Target, phosphoribosylformylglycinamidine synthase subunit PurS from Euryarchaeota archaeon RBG_16_68_12: MGHGPFESLKYAVGIRGPGEVVRARVEIHLKKGVADPEGDNVLKALKLLGFQSVSAVRSIKVFEIDIGERSRAGAQTAVEEMCRKLLANPVIHDYRIRVESPKAPPRVRKRSARR

Starting binder, an antibody Fv with a heavy chain (HC) and a light chain (LC): VH: EVQLQESGPSLVKPSQTLSLTCSVTGDSITNNFWSWIRKFPGNKLEYMGYIDQDGDTTYHPSLKSRISITRDTSKNQHYLQLSSVTTEDTATYYCANTSKGYWGEGTLVTVSA VL: DIVLTQSPATLSVTPGDSVSLSCRASQSVTKQLHWYQQKSHESPRLLIKYASTLQSGIPSRFSGSGSGTDFTLSINSVETEDFGMYFCQQDYADPLTFGGGTKLEIK

In silico complex, binder last:
């Protein structure tokens, strides 16, 4: 809803100031065949509440991570490492990383800008 | 297992456009950043640019007037175009996902009359 | 552009020697400095991410250290398979850049 899509499409990436952040969203999914007790319990509860046509509920953990003064590619690299070291278990998880799009309106000294 | 393979002509004439394809298997190209990197004679590497999950690109400033990185998500491919080439563009061209350390085999492109 | 200066340009050693390769950045890259090995006729191979994180499948004789502007790749007891080019690479800021490389060669 922000002002990115409705503002200038011709704007070049502006100046990045100190303290700016790149936002990454990390979705941690259970691999196929891994038990999902939270999703299963929610499904059971929804059916008891009358939503009987619900056939499945899958739980997904999401982290939103602000990373200071990084290129979008650098943020991707850092979050990949965070997933490997902490956020995900490669035996039971898949993960998806999305780094903030450069189409957001640039704001000199007020928000992150793209080059 | 993710695999990358470059393809395209090995010989390009000066002033023409160099066009290369990176074919990716084992992952969707909409899930990651994908890059083009070249190695010059003399073992110098240049990070040419990358395309993100949304299809937005970032290019090395020295190439910005001549480079285009695009993709076709239905074919799971991304592409490099470098216009107005000179002999200085002779290099081995790699496609890569540098955040995960995946690299193609590389393809030598020679720019010669 | 962040310039990465690697030294020495060439390092001649005997297998069994321990060596250190330097990468200096023109401005701080925090720990966003990565190390690659490239042997003749091969693609680059990622050795170290984030200054010091050894990648899966890389021998433990490789290690990395540093932060900010000064970084070191160390090889304890060089083996014959280690000869080749070594590059540092930063992804702290666009444009992403590589160092000029260090050639590790047999004496």
């Amino acid at each position: 809803m922000g002002h990115g899509p409705f503002e200038s499409l011709k704007y070049a990436v502006g100046i990045r100031g100190p303290g700016e952040v790149v936002r990454a969203r990390v979705e941690i999914h259970l691999k196929k065949g891994v038990a999902d007790p939270e999703g299963d319990n929610v499904l059971k509860a929804l059916k008891l509440l009358g939503f009987q046509s619900v056939s499945a509920v899958r739980s997904i953990k999401v982290f939103e991570i602000d990373i200071g003064e990084r290129s979008r590619a650098g943020a991707q690299t850092a979050v990949e490492e965070m997933c490997r070291k902490l956020l995900a278990n490669p035996v039971i998880h898949d993960y998806r990383i999305r780094v903030e799009s450069p189409k957001a309106p640039p704001r000199v000294r007020k928000r992150s800008a793209r080059r | 297992e993710v695999q990358l393979q470059e393809s395209g002509p090995s010989l390009v004439k000066p002033s023409q456009t160099l066009s290369l394809t990176c074919s990716v298997t084992g992952d969707s190209i909409t899930n990651n950043f994908w890059s083009w990197i070249r190695k010059f004679p003399g073992n110098k590497l240049e990070y040419m640019g990358y395309i993100d999950q949304d299809g937005d690109t970032t290019y090395h400033p020295s190439l910005k007037s001549r480079i285009s990185i695009t993709r076709d998500t239905s074919k799971n491919q991304h592409y490099l175009q470098l216009s107005s080439v000179t002999t200085e563009d002779t290099a081995t061209y790699y496609c890569a996902n540098t955040s995960k350390g995946y690299w193609g085999e590389g393809t030598l492109v020679t720019v010669s009359a | 552009d962040i310039v990465l200066t690697q030294s020495p340009a060439t390092l001649s050693v005997t297998p069994g020697d321990s060596v250190s390769l330097s990468c200096r950045a023109s401005q701080s890259v925090t720990k966003q400095l990565h190390w690659y090995q490239q042997k003749s006729h091969e693609s680059p191979r990622l050795l170290i991410k984030y200054a010091s994180t050894l990648q899966s499948g890389i021998p433990s004789r490789f290690s990395g250290s540093g932060s900010g502007t000064d970084f070191t790749l160390s090889i304890n007891s060089v083996e014959t398979e280690d000869f080749g080019m070594y590059f540092c690479q930063q992804d702290y800021a666009d444009p992403l850049t590589f160092g000029g490389g260090t050639k590790l060669e047999i004496k």

Every structure and outcome below is a model's prediction, not a laboratory result. Residues are numbered sequentially along each chain shown. Binder residues carry HC or LC; all others belong to the target.

The site centers on a target helix running from Arg72 to Arg84, flanked by the loop Glu69 to Ser71, the strand Ile97 to Val99, and Ser101 and Pro102. It is rich in arginine, with Glu80 and Glu81 as an acidic patch. In the starting model, HC Phe33 and HC Tyr50 pack near Ala73, HC Asp52 and HC Asp54 form salt bridges with Arg72 and Arg98, and the light chain covers Arg70, Gly74, Thr77 and the helix beyond.

Each design mutates the reference, the best binder so far. Try to guess each result before reading on.

## Design 1: LC T53Y

LC Thr53, in CDR-L2, packs on target Glu81 and Lys85 and hydrogen-bonds to Lys85. The mutation puts a large aromatic residue there. Carrying LC T53Y, the binder is predicted to attach with about equal firmness, so the reference stays. LC Tyr53 still packs on both residues but loses the bond to Lys85. Its larger surface perhaps offsets that loss.

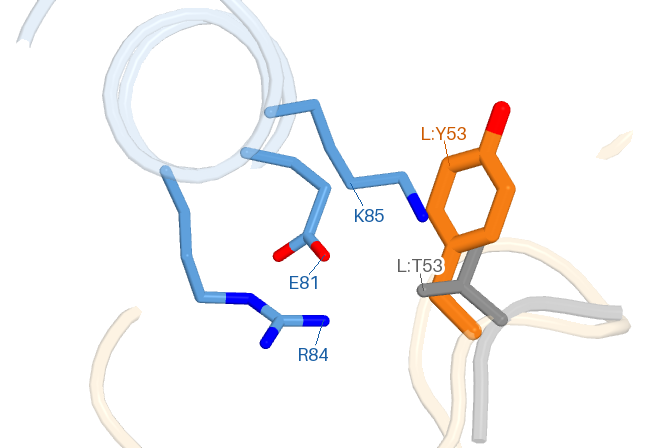
LC T53Y beside target Glu81, Arg84 and Lys85, with the old side chain in gray, the new one in orange and the target in blue. Throughout, dashed lines are the polar contacts of just the one model drawn; some don't hold up in repeat predictions, and the text doesn't count them.

## Design 2: HC Y50H + LC Y50F + LC L96E

HC Tyr50 packs on target Ala73. LC Tyr50 packs on Ala78 and hydrogen-bonds to Arg70, while LC Leu96 only grazes Ser71 and Ala73. Our model suggests that the three mutations together leave recognition of the target about unchanged, and the reference stays. HC His50 makes little contact with Ala73. LC Phe50 gives up the bond to Arg70 but packs on Thr77, Ala78 and Glu81, and LC Glu96 remains marginal. Gains and losses may simply cancel.

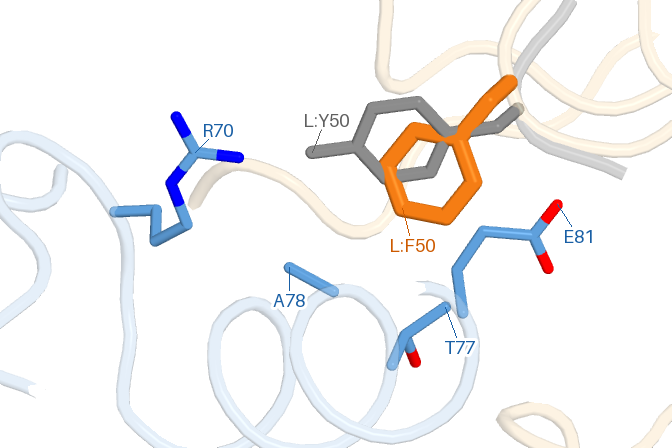
LC Y50F near target Arg70, Thr77, Ala78 and Glu81.

## Design 3: HC D56L + LC T53H

HC Asp56, in CDR-H2, hydrogen-bonds to target Ser101, packs on Pro102 and Lys103, and forms a salt bridge with Lys103. LC Thr53 has the contacts seen in the first design. If you make HC D56L + LC T53H in this binder, predicted binding goes up, and this pair becomes the reference. HC Leu56 keeps only Pro102, a nonpolar partner that suits it. LC His53 packs on Glu81 and Lys85 and hydrogen-bonds to Glu81. The gain belongs to the pair, since neither mutation is tested alone here.

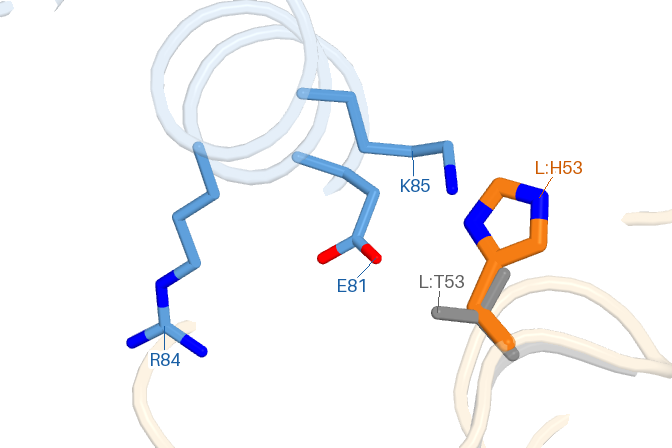
LC T53H facing target Glu81, Arg84 and Lys85.

## Design 4: LC Q32N + LC H53T

LC Gln32, in CDR-L1, uses its side chain to hydrogen-bond to the backbone of target Gly74. LC His53 bonds to Glu81 and packs on Glu81 and Lys85. This design shortens the first and returns the second to threonine. The computed effect of LC Q32N + LC H53T on binding is unfavorable, and the reference stays. LC Asn32 now bonds to Arg70 instead of Gly74, and LC Thr53 touches only Lys85. Losing histidine's contact with Glu81 is a plausible cause, though the two mutations are not separated.

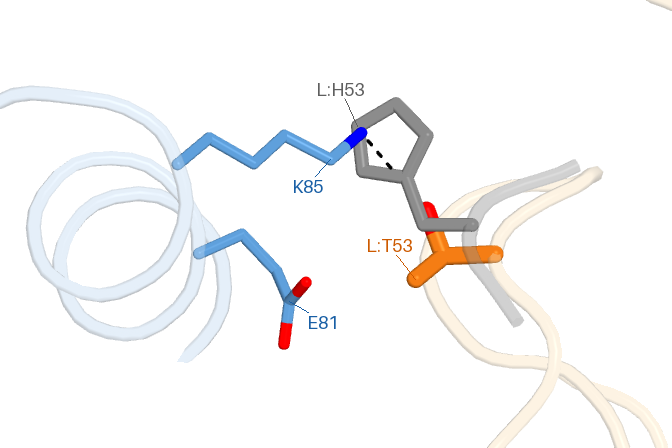
LC H53T next to target Glu81 and Lys85.

## Design 5: HC F33I + LC D94E

HC Phe33, in CDR-H1, packs on target Arg72, Ala73, Gln76 and Val99. LC Asp94, in CDR-L3, packs on and hydrogen-bonds to Ser71. Carrying HC F33I + LC D94E, the binder is predicted to attach less firmly, so the reference is kept. HC Ile33 reaches only Gln76, and LC Glu94 packs on Ser71 without the bond. New light-chain bonds to Arg84 do not make up the difference. The smaller, non-aromatic isoleucine probably covers too little of the site, but LC D94E may share the blame.

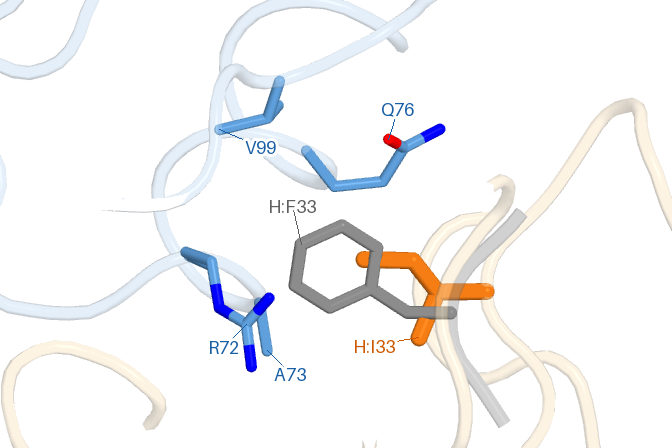
HC F33I against target Arg72, Ala73, Gln76 and Val99.

## Design 6: LC D91N + LC Y92F

LC Asp91 packs on target Gly74 and hydrogen-bonds to Thr77. Its neighbor LC Tyr92 packs on Arg70 and pairs backbone to backbone with Ser71. Our model suggests that LC D91N + LC Y92F hinders recognition of the target, and the reference stays. Yet LC Asn91 keeps both contacts, and LC Phe92 keeps its own and adds a backbone pairing with Arg70. LC Gln32 does lose its bond to Gly74. Removing aspartate's negative charge near Arg70 may also matter, but the contacts do not settle it.

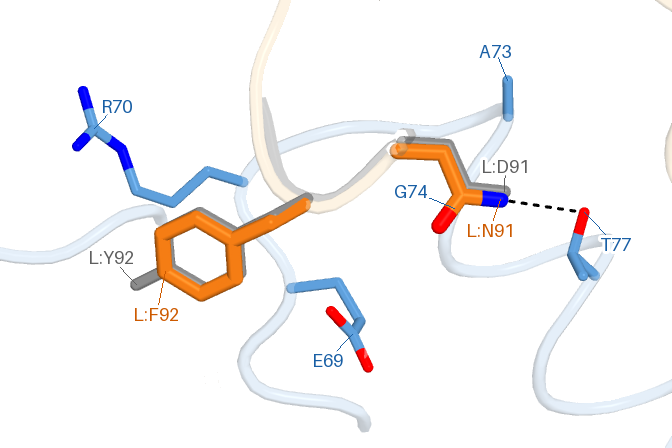
LC D91N and LC Y92F around target Glu69, Arg70, Ala73, Gly74 and Thr77.

## Design 7: HC S99H

HC Ser99, in CDR-H3, packs on target Gln76 and Thr77. Histidine is larger, aromatic and still polar. If you make HC S99H in this binder, predicted binding goes up. As the only mutation, it earns the credit and joins the reference. The contacts do not explain why: HC His99 packs on Gln76 alone, while HC Lys100 loses its packing on Glu80 and LC Lys49 loses its salt bridge with Glu81.

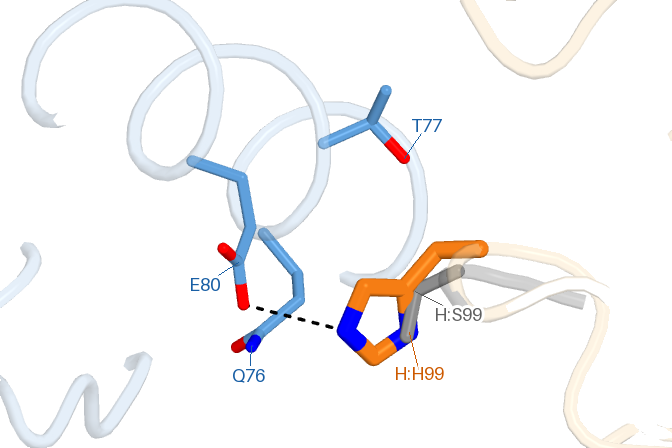
HC S99H near target Gln76, Thr77 and Glu80, with the old binder laid onto the new pose.

## Design 8: LC D94K

LC Asp94 packs on target Ser71, with Arg70 and Arg72 on either side of that serine in the chain. This single mutation reverses the side chain's charge. The computed effect of LC D94K on binding is strongly unfavorable, so the reference stays. LC Lys94 still packs on Ser71, but HC Phe33 loses Gln76, HC Tyr50 loses its bond to the backbone of Ala73, and LC Gln32 loses its bond to Arg70. A positive charge is probably unwelcome beside these arginines.

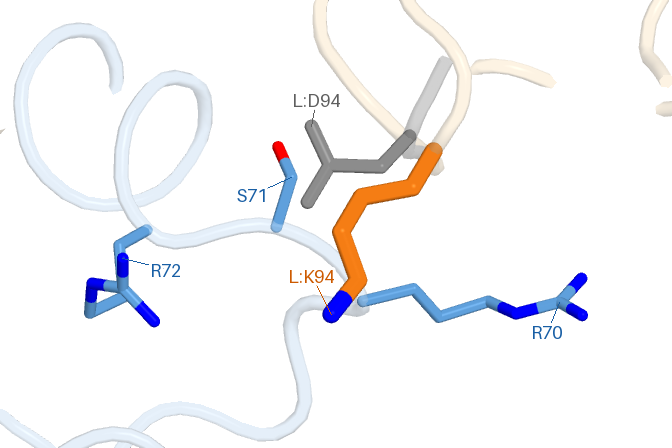
LC D94K close to target Arg70, Ser71 and Arg72.

## Design 9: HC H99S + LC D91S + LC A93K

HC His99 packs on target Gln76. LC Asp91 packs on Gly74, bonds to Thr77 through its side chain, and uses its backbone to bond to Ser71 and Gly74. LC Ala93 lies at the edge, near Ser71. Carrying all three mutations, the binder is expected to attach less firmly, and the reference stays. HC Ser99 regains Thr77, but LC Ser91 loses its firm contacts, and LC Lys93 adds only glancing ones. The loss of aspartate's interactions is a likely contributor, though not an isolated one.

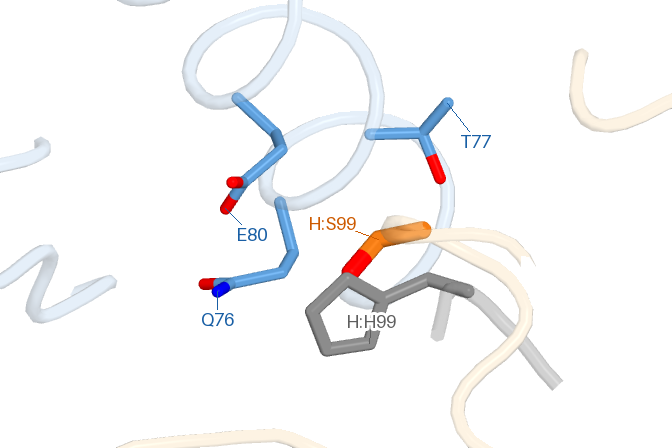
HC H99S by target Gln76, Thr77 and Glu80.

## Design 10: HC F33D + HC Y50L + LC D91E

HC Phe33 packs on target Arg72, Ala73, Gln76 and Val99. HC Tyr50 packs on Ala73, and its side chain bonds to the backbone of Arg72 and Ala73. LC Asp91 still has the contacts just described. Our model suggests that this trio severely hinders recognition of the target, so the reference stays. The prediction no longer places the binder reliably, leaving no new contacts to interpret. Replacing two central aromatic residues is a likely cause, but the trio cannot be divided.

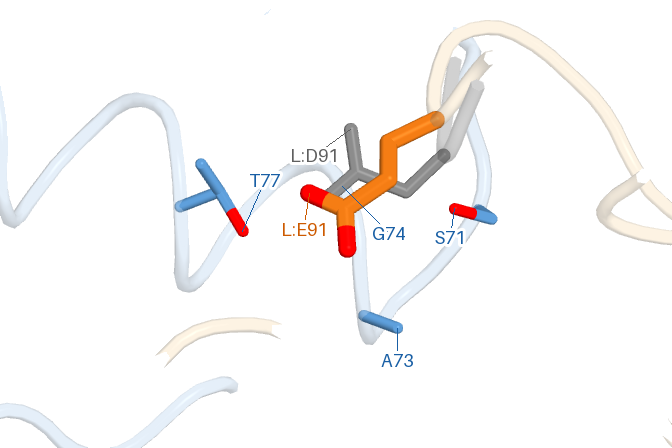
LC D91E with target Ser71, Ala73, Gly74 and Thr77, the variant being laid onto the earlier design's pose.

## Design 11: LC Y50G + LC Y92I + LC D94Q

LC Tyr50 packs on target Thr77, Ala78 and Glu81. LC Tyr92 packs on Arg70 and pairs with the backbone of Ser71, and LC Asp94 packs on Ser71. If you make these three mutations in this binder, predicted binding goes down, and the reference stays. LC Gly50 has no lasting contact, LC Ile92 keeps the contacts of tyrosine, and LC Gln94 hardly meets Ser71. Glycine's lack of a side chain is the plainest likely reason, though the other changes may contribute.

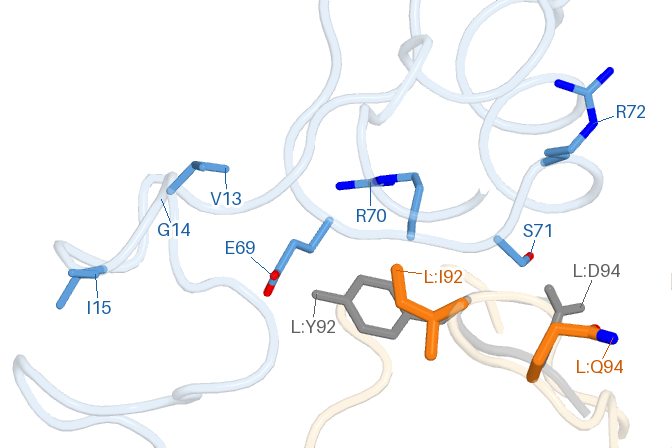
LC Y92I and LC D94Q near target Val13, Gly14, Ile15, Glu69, Arg70, Ser71 and Arg72.

## Design 12: HC Y50R + HC H99Q

HC Tyr50 packs on target Ala73 and bonds to the backbone of Arg72 and Ala73, while HC His99 packs on Gln76. The computed effect of HC Y50R + HC H99Q on binding is strongly unfavorable, so the reference stays. HC Arg50 still packs on Ala73 but loses both bonds, and HC Gln99 still packs on Gln76. Placing another positive charge near Arg72 may be costly, although HC H99Q could also contribute.

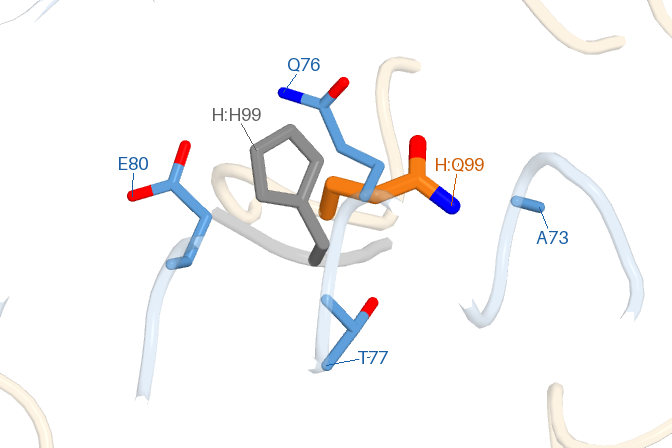
HC H99Q beside target Ala73, Gln76, Thr77 and Glu80.

## Design 13: LC K49S + LC D91L + LC Y92N

LC Lys49, a framework residue, packs on target Thr77. LC Asp91 bonds to Ser71, Gly74 and Thr77, and LC Tyr92 packs on Arg70 and pairs with Ser71. Carrying this trio, the binder is predicted to attach far less firmly, and the reference stays. LC Ser49 loses its contact, LC Leu91 keeps only the backbone pairing with Gly74, and LC Asn92 bonds to Arg70 and Ser71 without the packing. Leucine cannot replace aspartate's side-chain hydrogen bond, which probably accounts for part of the drop.

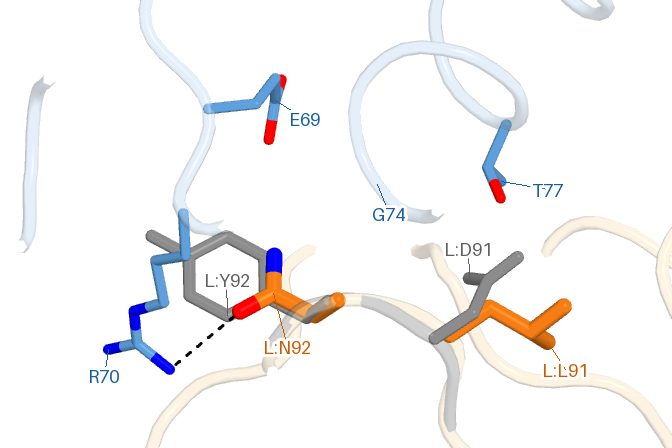
LC Y92N and LC D91L near target Glu69, Arg70, Gly74 and Thr77, with the old binder laid onto the new pose.

## Design 14: LC H53T + LC D91S

LC His53 now packs on and hydrogen-bonds to target Arg84, and LC Asp91 holds Ser71, Gly74 and Thr77. Our model suggests that LC H53T + LC D91S greatly hinders recognition of the target, so the reference stays. LC Thr53 bonds to Glu81 instead, and LC Ser91 makes only fleeting contacts. HC Leu56 also loses Pro102. Both new side chains are smaller, which likely weakens their hold, but their shares are unknown.

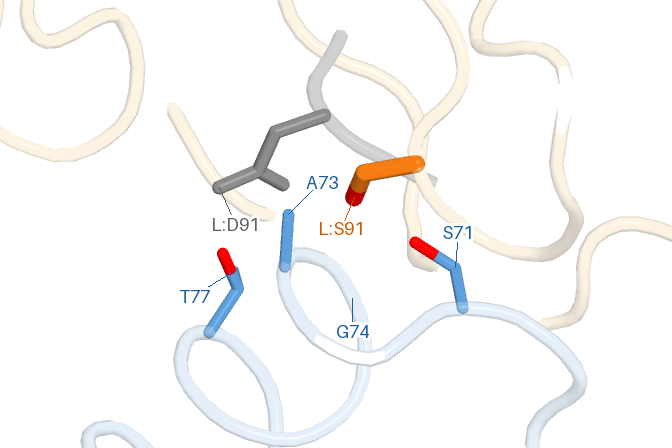
LC D91S among target Ser71, Ala73, Gly74 and Thr77.

## Design 15: LC Q27D

LC Gln27, in CDR-L1, has no lasting contact with the target. The mutation adds a negative charge. If you make LC Q27D in this binder, predicted binding stays about where it is, and so does the reference. LC Asp27 has no lasting contact either, which fits the result.

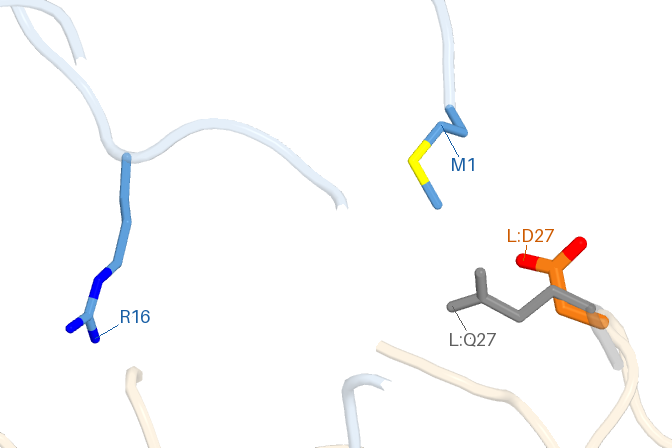
LC Q27D with target Met1 and Arg16.

## Design 16: HC N32Q + LC Q32N + LC Y92F

HC Asn32 has no lasting contact. LC Gln32 hydrogen-bonds to target Arg70 and to the backbone of Gly74, and packs on Gly74. LC Tyr92 packs on Arg70 and pairs with Ser71. The computed effect of this trio on binding is favorable, and it becomes the reference. All three positions keep their previous contact pattern, so the direct contacts do not explain the gain. Elsewhere, HC His99 gains a bond to the backbone of Ala73 and packing on Thr77, and LC Thr30 gains a bond to Arg70. The credit stays shared.

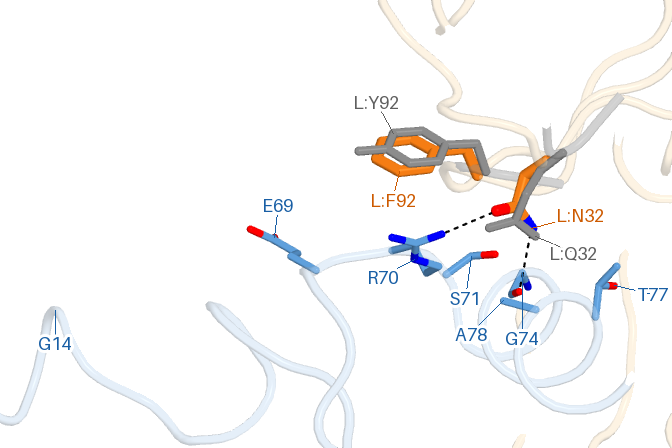
LC Q32N and LC Y92F around target Gly14, Glu69, Arg70, Ser71, Gly74, Thr77 and Ala78.

## Design 17: LC F92L + LC A93F + LC L96V

LC Phe92 packs on target Arg70 and pairs with Ser71, while LC Ala93 and LC Leu96 sit at the margin. Carrying these mutations, the binder is predicted to attach far less firmly, so the reference stays. LC Leu92 keeps those contacts and adds Glu69, and the other two remain marginal. HC Tyr50 and HC His99 lose their bonds to Ala73, however, and LC Thr30 loses Arg70. Losing the aromatic ring beside Arg70 may contribute, but the trio is not separated.

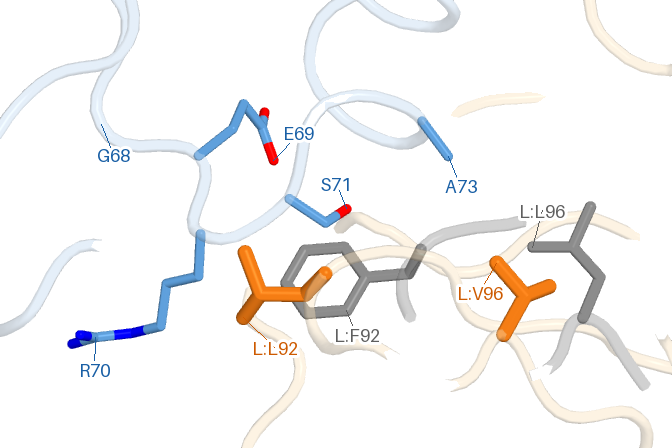
LC F92L and LC L96V near target Gly68, Glu69, Arg70, Ser71 and Ala73.

## The final design and its lessons

The best design is the reference set by HC N32Q + LC Q32N + LC Y92F, which also carries HC D56L, LC T53H and HC S99H. It is predicted to bind far better than the start: VH: EVQLQESGPSLVKPSQTLSLTCSVTGDSITNQFWSWIRKFPGNKLEYMGYIDQDGLTTYHPSLKSRISITRDTSKNQHYLQLSSVTTEDTATYYCANTHKGYWGEGTLVTVSA VL: DIVLTQSPATLSVTPGDSVSLSCRASQSVTKNLHWYQQKSHESPRLLIKYASHLQSGIPSRFSGSGSGTDFTLSINSVETEDFGMYFCQQDFADPLTFGGGTKLEIK

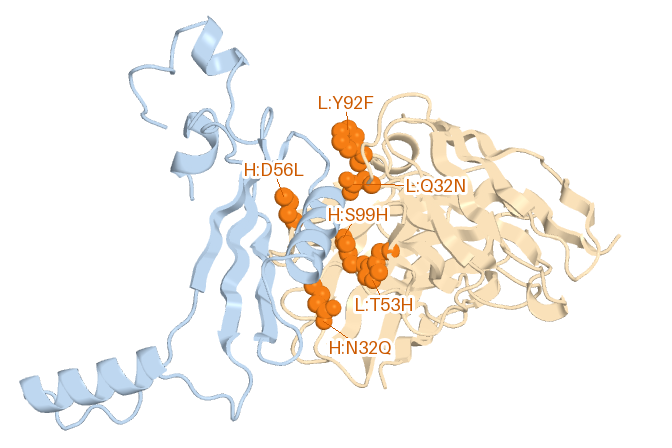
The whole final complex, with the target in pale blue, the binder in pale orange and the side chains that differ from the start as orange spheres.

On the heavy chain, the predictions favor an aromatic residue at position 33, over Arg72, Ala73 and Gln76; isoleucine and aspartate both appear in weaker designs. Tyrosine suits position 50, beside Ala73. Histidine there comes with no clear change, whereas leucine and arginine appear in much weaker combinations. HC Asp52 and HC Asp54 pair with Arg72 and Arg98 throughout, a sensible match of charge that no design tests. Leucine at 56 fits Pro102, and histidine at 99 has the clearest support, because it helps on its own.

On the light chain, aspartate at 91 holds Ser71, Gly74 and Thr77, and every design that replaces it is weaker, always alongside other mutations. Position 92 favors an aromatic ring over Arg70, where both tyrosine and phenylalanine are compatible with strong designs. Histidine at 53 reaches Glu81 and Arg84, and both returns to threonine accompany a loss. Asparagine at 32 serves Arg70 and Gly74 in the final design, despite appearing in an earlier weaker one. Tyrosine or phenylalanine at 50 covers Ala78 and Glu81, while glycine leaves that surface bare. Lysine at 49 can meet Glu80.

Above all, the predictions favor keeping positive charge away from the arginine-rich side of this site. LC D94K shows this most directly, since it is a single mutation with a large predicted loss. They also caution against trimming the central aromatic residues or LC Asp91. Where mutations arrive together, treat the lesson as a lead to test separately.